Designing a binder for 3-dehydroquinate dehydratase

An exposed strand edge offers backbone hydrogen bonds, but only to a partner that lines up beside it. On this target, the 3-dehydroquinate dehydratase of Xanthomonadales, such a strand lies next to a helix bearing both hydrophobic side chains and arginines. A binder has to meet backbone, nonpolar surface and positive charge in a single fold. All structures and outcomes here are computed, so they tell us what is predicted, not what has been measured.

The target: MSILILQGRHLSSKPLQSHFLLELRGLAAAVGRNLELRPCASLRELVGSLRAARRRRSEFVLLDPGELAPHALAEPEALRQALEELPSAYIEVHDASATTLDDRLRAHAPPLATIVINGDLAMSYRIALGIALRRLSR

The starting binder, a 70-residue miniprotein: DKDGYDAQLLSAKKTGGHLKIILFRDPDKKFSEEEVDKLLDLFSDWVDNFEESKDKDRSHFTERIPLDKD

The predicted pose of the binder on its target:
Amino acid sequence: MSILILQGRHLSSKPLQSHFLLELRGLAAAVGRNLELRPCASLRELVGSLRAARRRRSEFVLLDPGELAPHALAEPEALRQALEELPSAYIEVHDASATTLDDRLRAHAPPLATIVINGDLAMSYRIALGIALRRLSR
Amino acid sequence: DKDGYDAQLLSAKKTGGHLKIILFRDPDKKFSEEEVDKLLDLFSDWVDNFEESKDKDRSHFTERIPLDKD
């Protein structure tokens, strides 16, 4: 029983601190969920990890495309298909509204929500995880 | 103590819509544990209400989030 976090590329941002990631893992573990983080340096890796979510039986996906979002418009079919084939719900997270995925990419498979805590990616992760955990506990 | 958050955008796209929650917060203020819990309750409730609604074409709206103790 797992929640998958897909971390896209953030060129000028520091990585999320390890104590914060440990806190997130603790929150998931408190309700019996394993939290798996997968950094994705490319759109190909992001798509591959989305497809792998079915084989891993991920119950929920937190999608952080980061700077990969504009690259998806150049090759939109693979990402769109991976999202359409995703068997779980997902939440998209960002630290700025201008970086959200284009609606054409997810027209038939929208996220449960898109969360943008302006200037605070860590809090976007925290909020998205909290929503996911509450939903899984219903 | 009435200084709440600035404008907040809660949007649903007209076509294929989903809930997009944008929070603008004073960058000099940190989130307390109480504020995070309130945000989680509020946003989880919004997510649930949006999923139950058959009207997925809701326009954008802005509201002040009541996280301050008024």

The binder's second strand pairs with the target's T114, V116 and N118, while its first helix lies against the target's helix from M123 to R135. Each round makes swaps in the running best, which is the starting design until another ranks above it.

Round 1 makes K20A, L39M, V47S and E51D. As far as binding goes, the set is predicted to be detrimental. A20 lacks the lysine's hydrogen bond to the target's T100, S47 gives up the valine's contact with target L112, and the shorter D51 loses the salt bridge to target R135. M39 still meets target I127. The losses may add up, despite a new bridge from binder E33 to target R126, and the starting design stays.

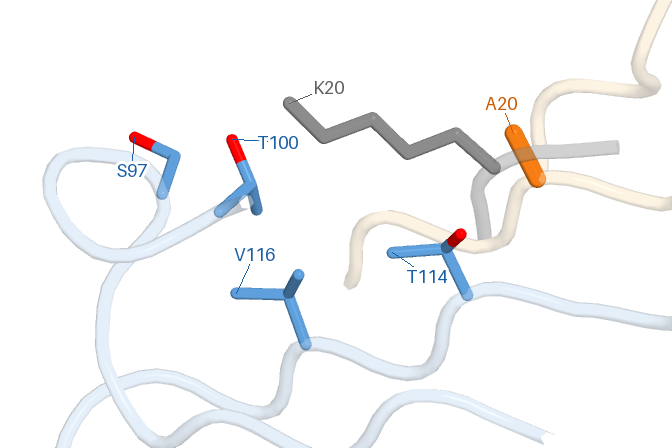
K20A near target T100 and T114, with the old side chain gray, the new one orange and target residues blue. These views use one predicted model apiece and draw its polar contacts as dashes; some don't hold up in repeat predictions, and the text doesn't count them.

After round 2's F24S, R25Y, F31P and V47I, the binder is expected to gain affinity. S24 hydrogen-bonds to the target's N118, where phenylalanine only rested. R25 had no lasting partner, whereas Y25 lies against target I117 and hydrogen-bonds to target D120. P31 keeps target M123 but releases I117. The slightly longer I47 extends from the target's L112 to A113 and I131. Better-matched polar groups and fuller packing probably share the credit, and all four swaps enter the running best.

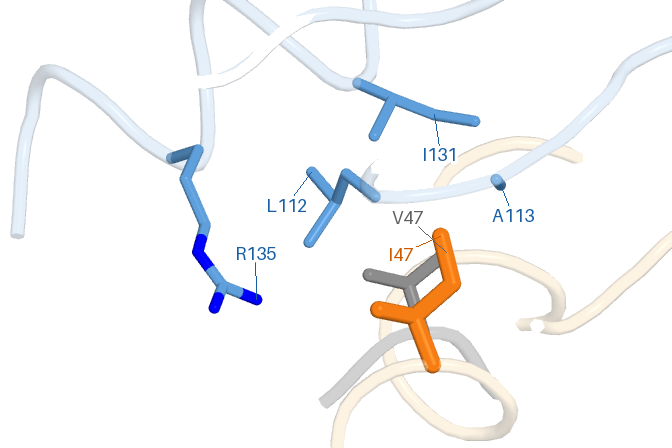
V47I beside target L112, A113 and I131.

Round 3 evaluates L23P, S24R, K30R and E51D, and the predicted call is neutral. Proline has no amide hydrogen, and P23 loses the backbone bonds to the target's V116 and N118. R24 and D51 also lose their partners, while R30 gains a salt bridge to target D120. The contacts do not readily explain a tie. Ties leave the running best unchanged.

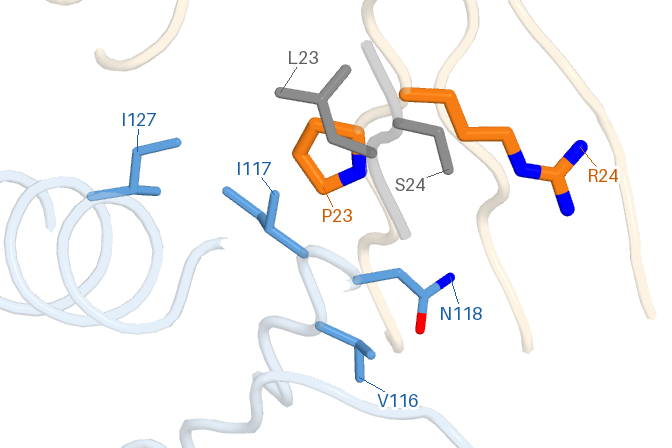
L23P and S24R near target V116, I117 and N118.

In round 4, L23E, Y25M, V36A and L40V are predicted to be detrimental to binding. The glutamate keeps the strand paired but puts a charge against the target's hydrophobic I117. M25 loses the tyrosine's hold on target I117 and D120. A36 retains its neighbors, and V40 trades target R134 for I131. The lost ring and misplaced charge are plausible causes, and the set is dropped.

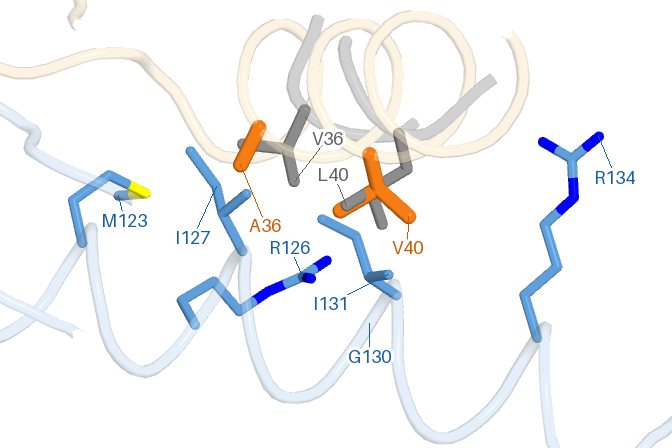
L40V and V36A facing target M123, R126, I127 and I131.

After H18Q and D41E in round 5, modelled affinity is level with the running best. Q18 leaves the target's P110, P111, A113 and T114 and hydrogen-bonds to R106 instead. E41 only grazes target R134, which the aspartate had bridged. That salt bridge seems dispensable, unless the glutamine compensates.

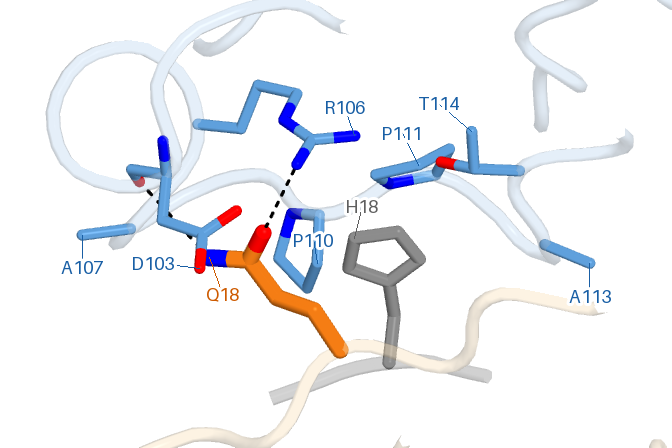
H18Q among target R106, P110, P111 and T114.

Round 6 pairs H18Q with S59P, and the computed verdict is again neutral. Binder position 59 makes no steady contact with either side chain, so this is a cleaner look at Q18. It hydrogen-bonds to the target's R106 and the backbone of D103, apparently a fair exchange for the histidine's contacts.

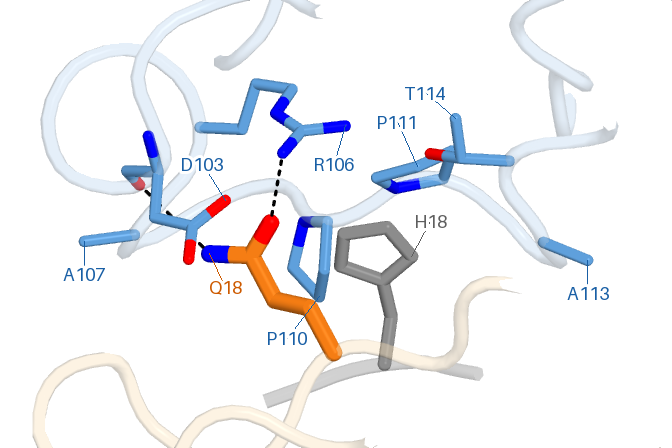
H18Q near target D103, R106 and P110.

For binding, round 7's E33Y and F43M are predicted to be neutral. Y33 exchanges the salt bridge with target R126 for a hydrogen bond to the target's E23. The flexible M43 reaches target I131 as well as I127, suggesting that this hydrophobic patch does not require a ring.

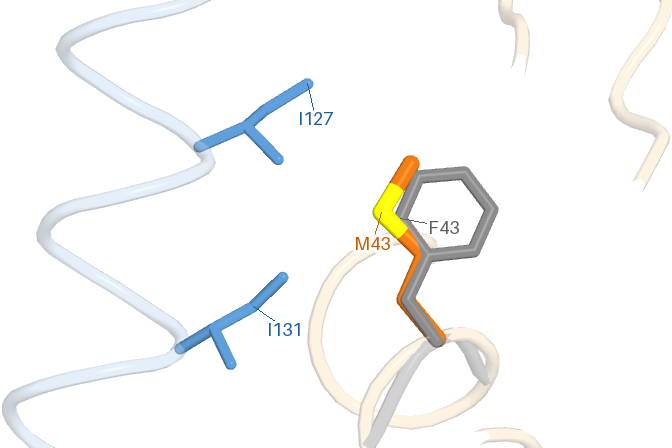
F43M against target I127 and I131.

After H18I, I47Y and D48W in round 8, a large loss in affinity is expected. I18 cannot make the histidine's hydrogen bond to the target's T114. Y47 keeps target L112 but loses A113 and I131, and W48 replaces salt bridges to target R135 and R138 with mere contact to R138. Binder L23 also loses its backbone bond to target N118. Bulky rings may fit poorly here, and lost charge pairing probably adds to the cost. None is kept.

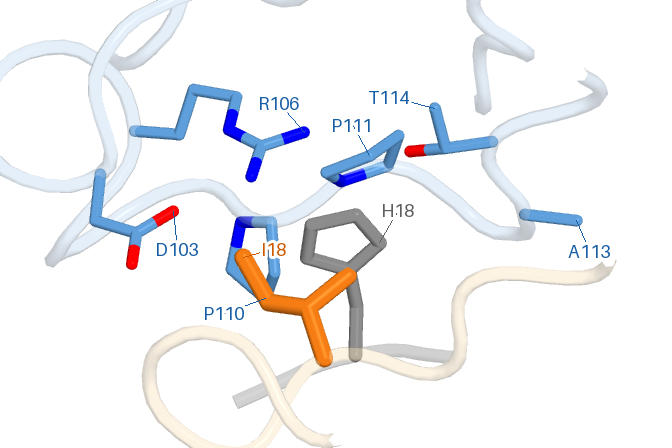
H18I near target R106, P110 and T114.

Round 9 evaluates I21T and L40F, and the prediction is strongly unfavorable. T21 retains the backbone bonds but loses the isoleucine's contact with the target's I115. F40 still covers target I127 and G130, shifting from R134 toward R126. A polar group may be unwelcome beside I115, or the ring may be too large between the helices. We cannot separate the two, and both are discarded.

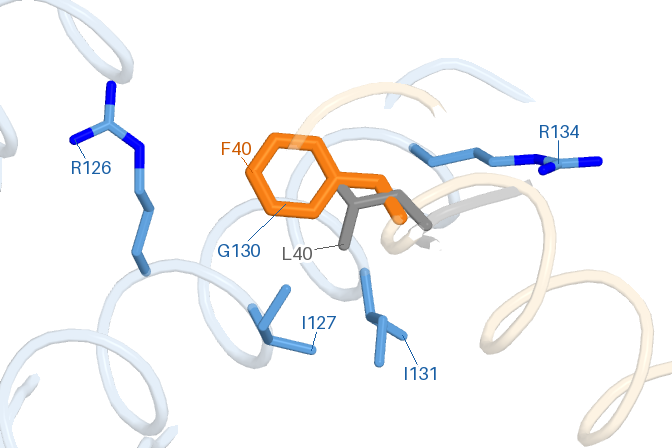
L40F facing target R126, I127 and G130.

In round 10, L23M and L40E are computed to be neutral for binding. M23 preserves the leucine's backbone bonds and its contact with the target's I117. E40 still lies across target I127 and G130 and adds salt bridges to R126 and R134. Those bridges may just repay the cost of bringing a charge onto nonpolar surface.

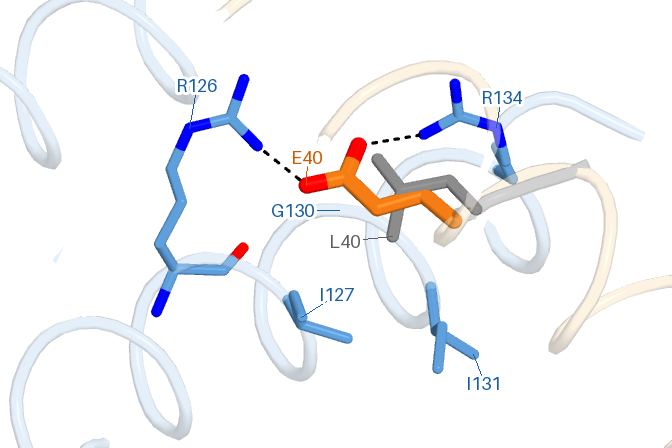
L40E between target R126 and R134, beside I127.

After round 11's I21E and L23Q, predicted affinity falls far below the running best. E21 loses the target's I115 along with the backbone bonds to T114 and V116. Q23 loses its backbone bonds too and only brushes target I117. The binder shifts, and its H18 leaves target P110, P111 and A113. Hydrophobic side chains seem to hold the strand in place, and since round 9 also made position 21 polar, that position is the stronger suspect. The pair is rejected.

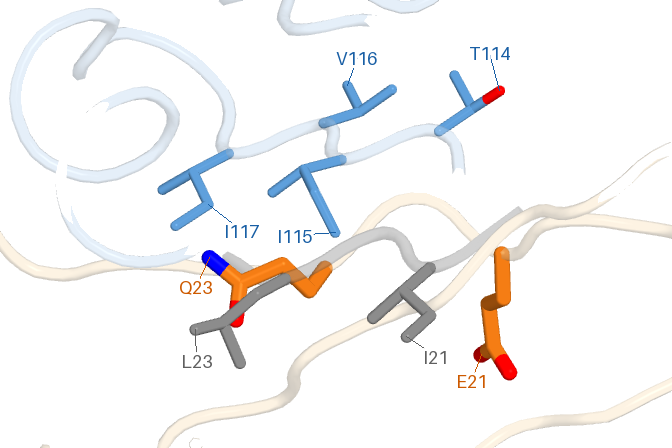
L23Q and I21E along target T114, I115, V116 and I117.

Round 12 tests K20N, L23Y, L40A and E51Q, and the predicted effect is neutral. N20 loses the target's T100, and A40 keeps only target I127. Y23 preserves the strand pairing, while Q51 turns the salt bridge with target R135 into a hydrogen bond. New contacts, binder Y25 with target M123 and binder K30 with target D120, may offset the losses.

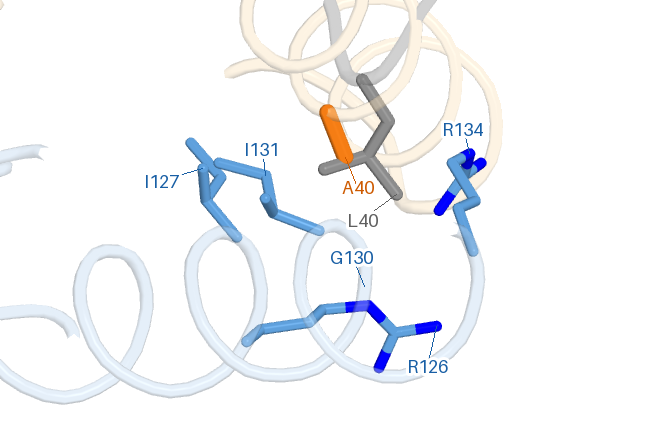
L40A opposite target I127, G130 and R134.

As for binding, round 13's L19I, D37E and I47V are expected to be neutral. I19 keeps the backbone bond to the target's T114. The longer E37 bridges target R126 and R134, which the aspartate scarcely reached, while V47 withdraws from target A113 and I131. Gain and loss plausibly cancel.

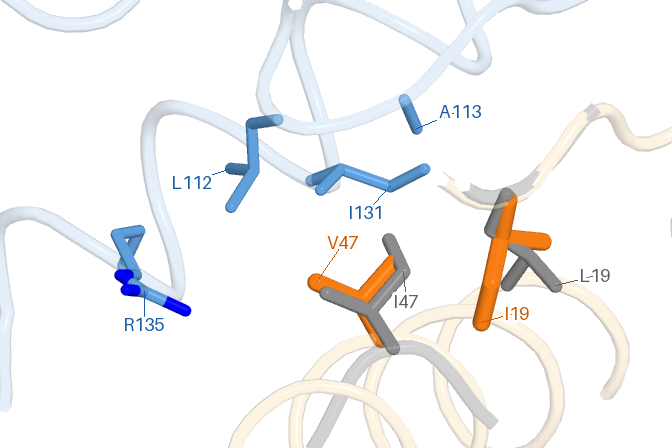
I47V and L19I near target L112, A113 and I131.

After L40I and D41K in round 14, the binder is predicted to gain affinity. I40 keeps the leucine's contacts with the target's I127, G130 and R134 and adds I131. K41 gives up the salt bridge to R134 but still rests against it, and binder D37 now bridges target R126. A lysine beside an arginine is no obvious benefit, so the branched isoleucine's fit is the likelier cause, though it is not isolated. Both swaps join the running best.

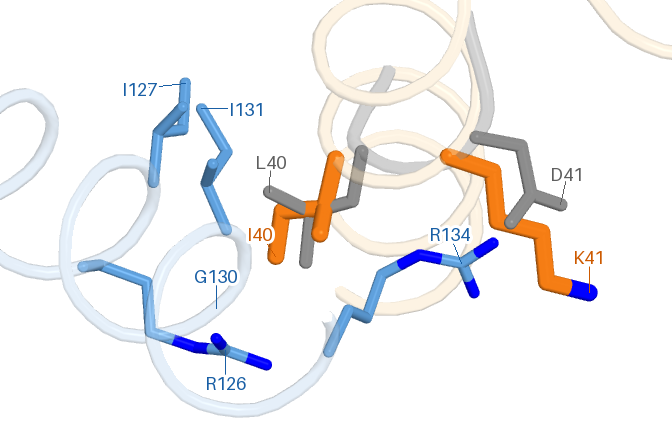
L40I and D41K against target I127, G130, I131 and R134.

Round 15 evaluates L9H, S44D and L67I, and the computed call is favorable. Binder positions 9 and 67 make no steady target contact before or after. S44 hardly reached the target, whereas D44 forms salt bridges with its R134, R135 and R138. Binder T15 and K30 also pick up target D103 and D120, respectively. A carboxylate amid clustered arginines is the most plausible source of the gain, and all three swaps are carried forward.

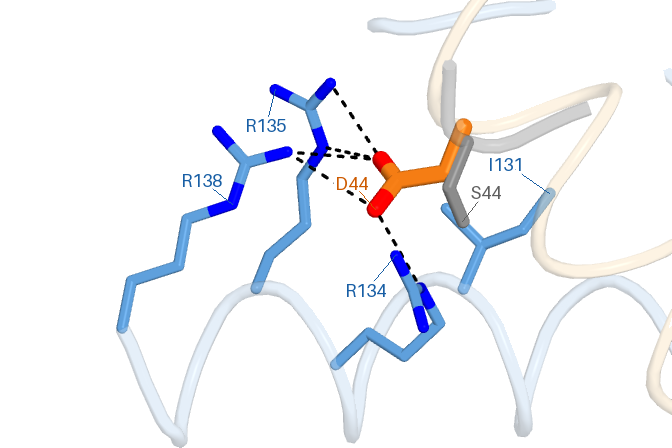
S44D among target R134, R135 and R138.

In round 16, L19P, S24N, K30R and E33K are predicted to be detrimental to binding. P19, N24 and R30 keep their predecessors' bonds to the target's T114, N118 and D120, respectively. K33 loses the salt bridge to target R126. Round 7 tolerated that loss, so the added positive charge, or proline straining the strand, may matter more. The set is dropped.

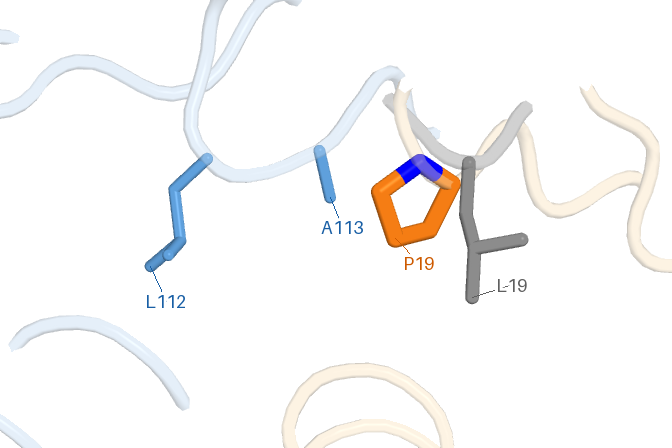
L19P near target L112 and A113.

The overall best is the round 15 design, which carries F24S, R25Y, F31P, V47I, L40I, D41K, L9H, S44D and L67I and is predicted to bind far better than the start.

Its sequence: DKDGYDAQHLSAKKTGGHLKIILSYDPDKKPSEEEVDKLIKLFDDWIDNFEESKDKDRSHFTERIPIDKD

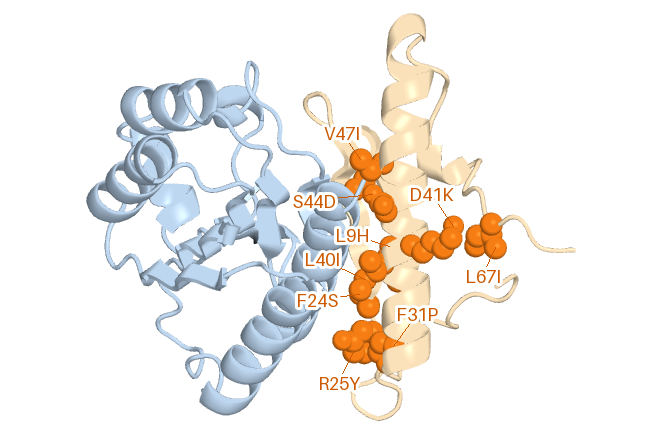
The final complex, with the target pale blue, the binder pale orange and side chains that differ from the start as orange spheres.

The predictions favor a binder whose strand pairs with the target's T114 to N118, with isoleucine at binder position 21 against target I115. Position 23 is more forgiving, accepting methionine or tyrosine in place of leucine. The best design follows these with S24 for target N118 and Y25 for target I117 and D120.

On the binder's helix, the predictions favor medium-sized, branched hydrophobic residues at 40 and 47, covering target I127 and I131. Around them go carboxylates, at 44 and 48 for the target's R134, R135 and R138, and at 33 and 37 for R126. Position 41 need not be acidic. The choices to avoid, all judged from combined swaps, are a polar residue at 21, bulky rings at 40, 47 or 48, and probably a positive charge at 33.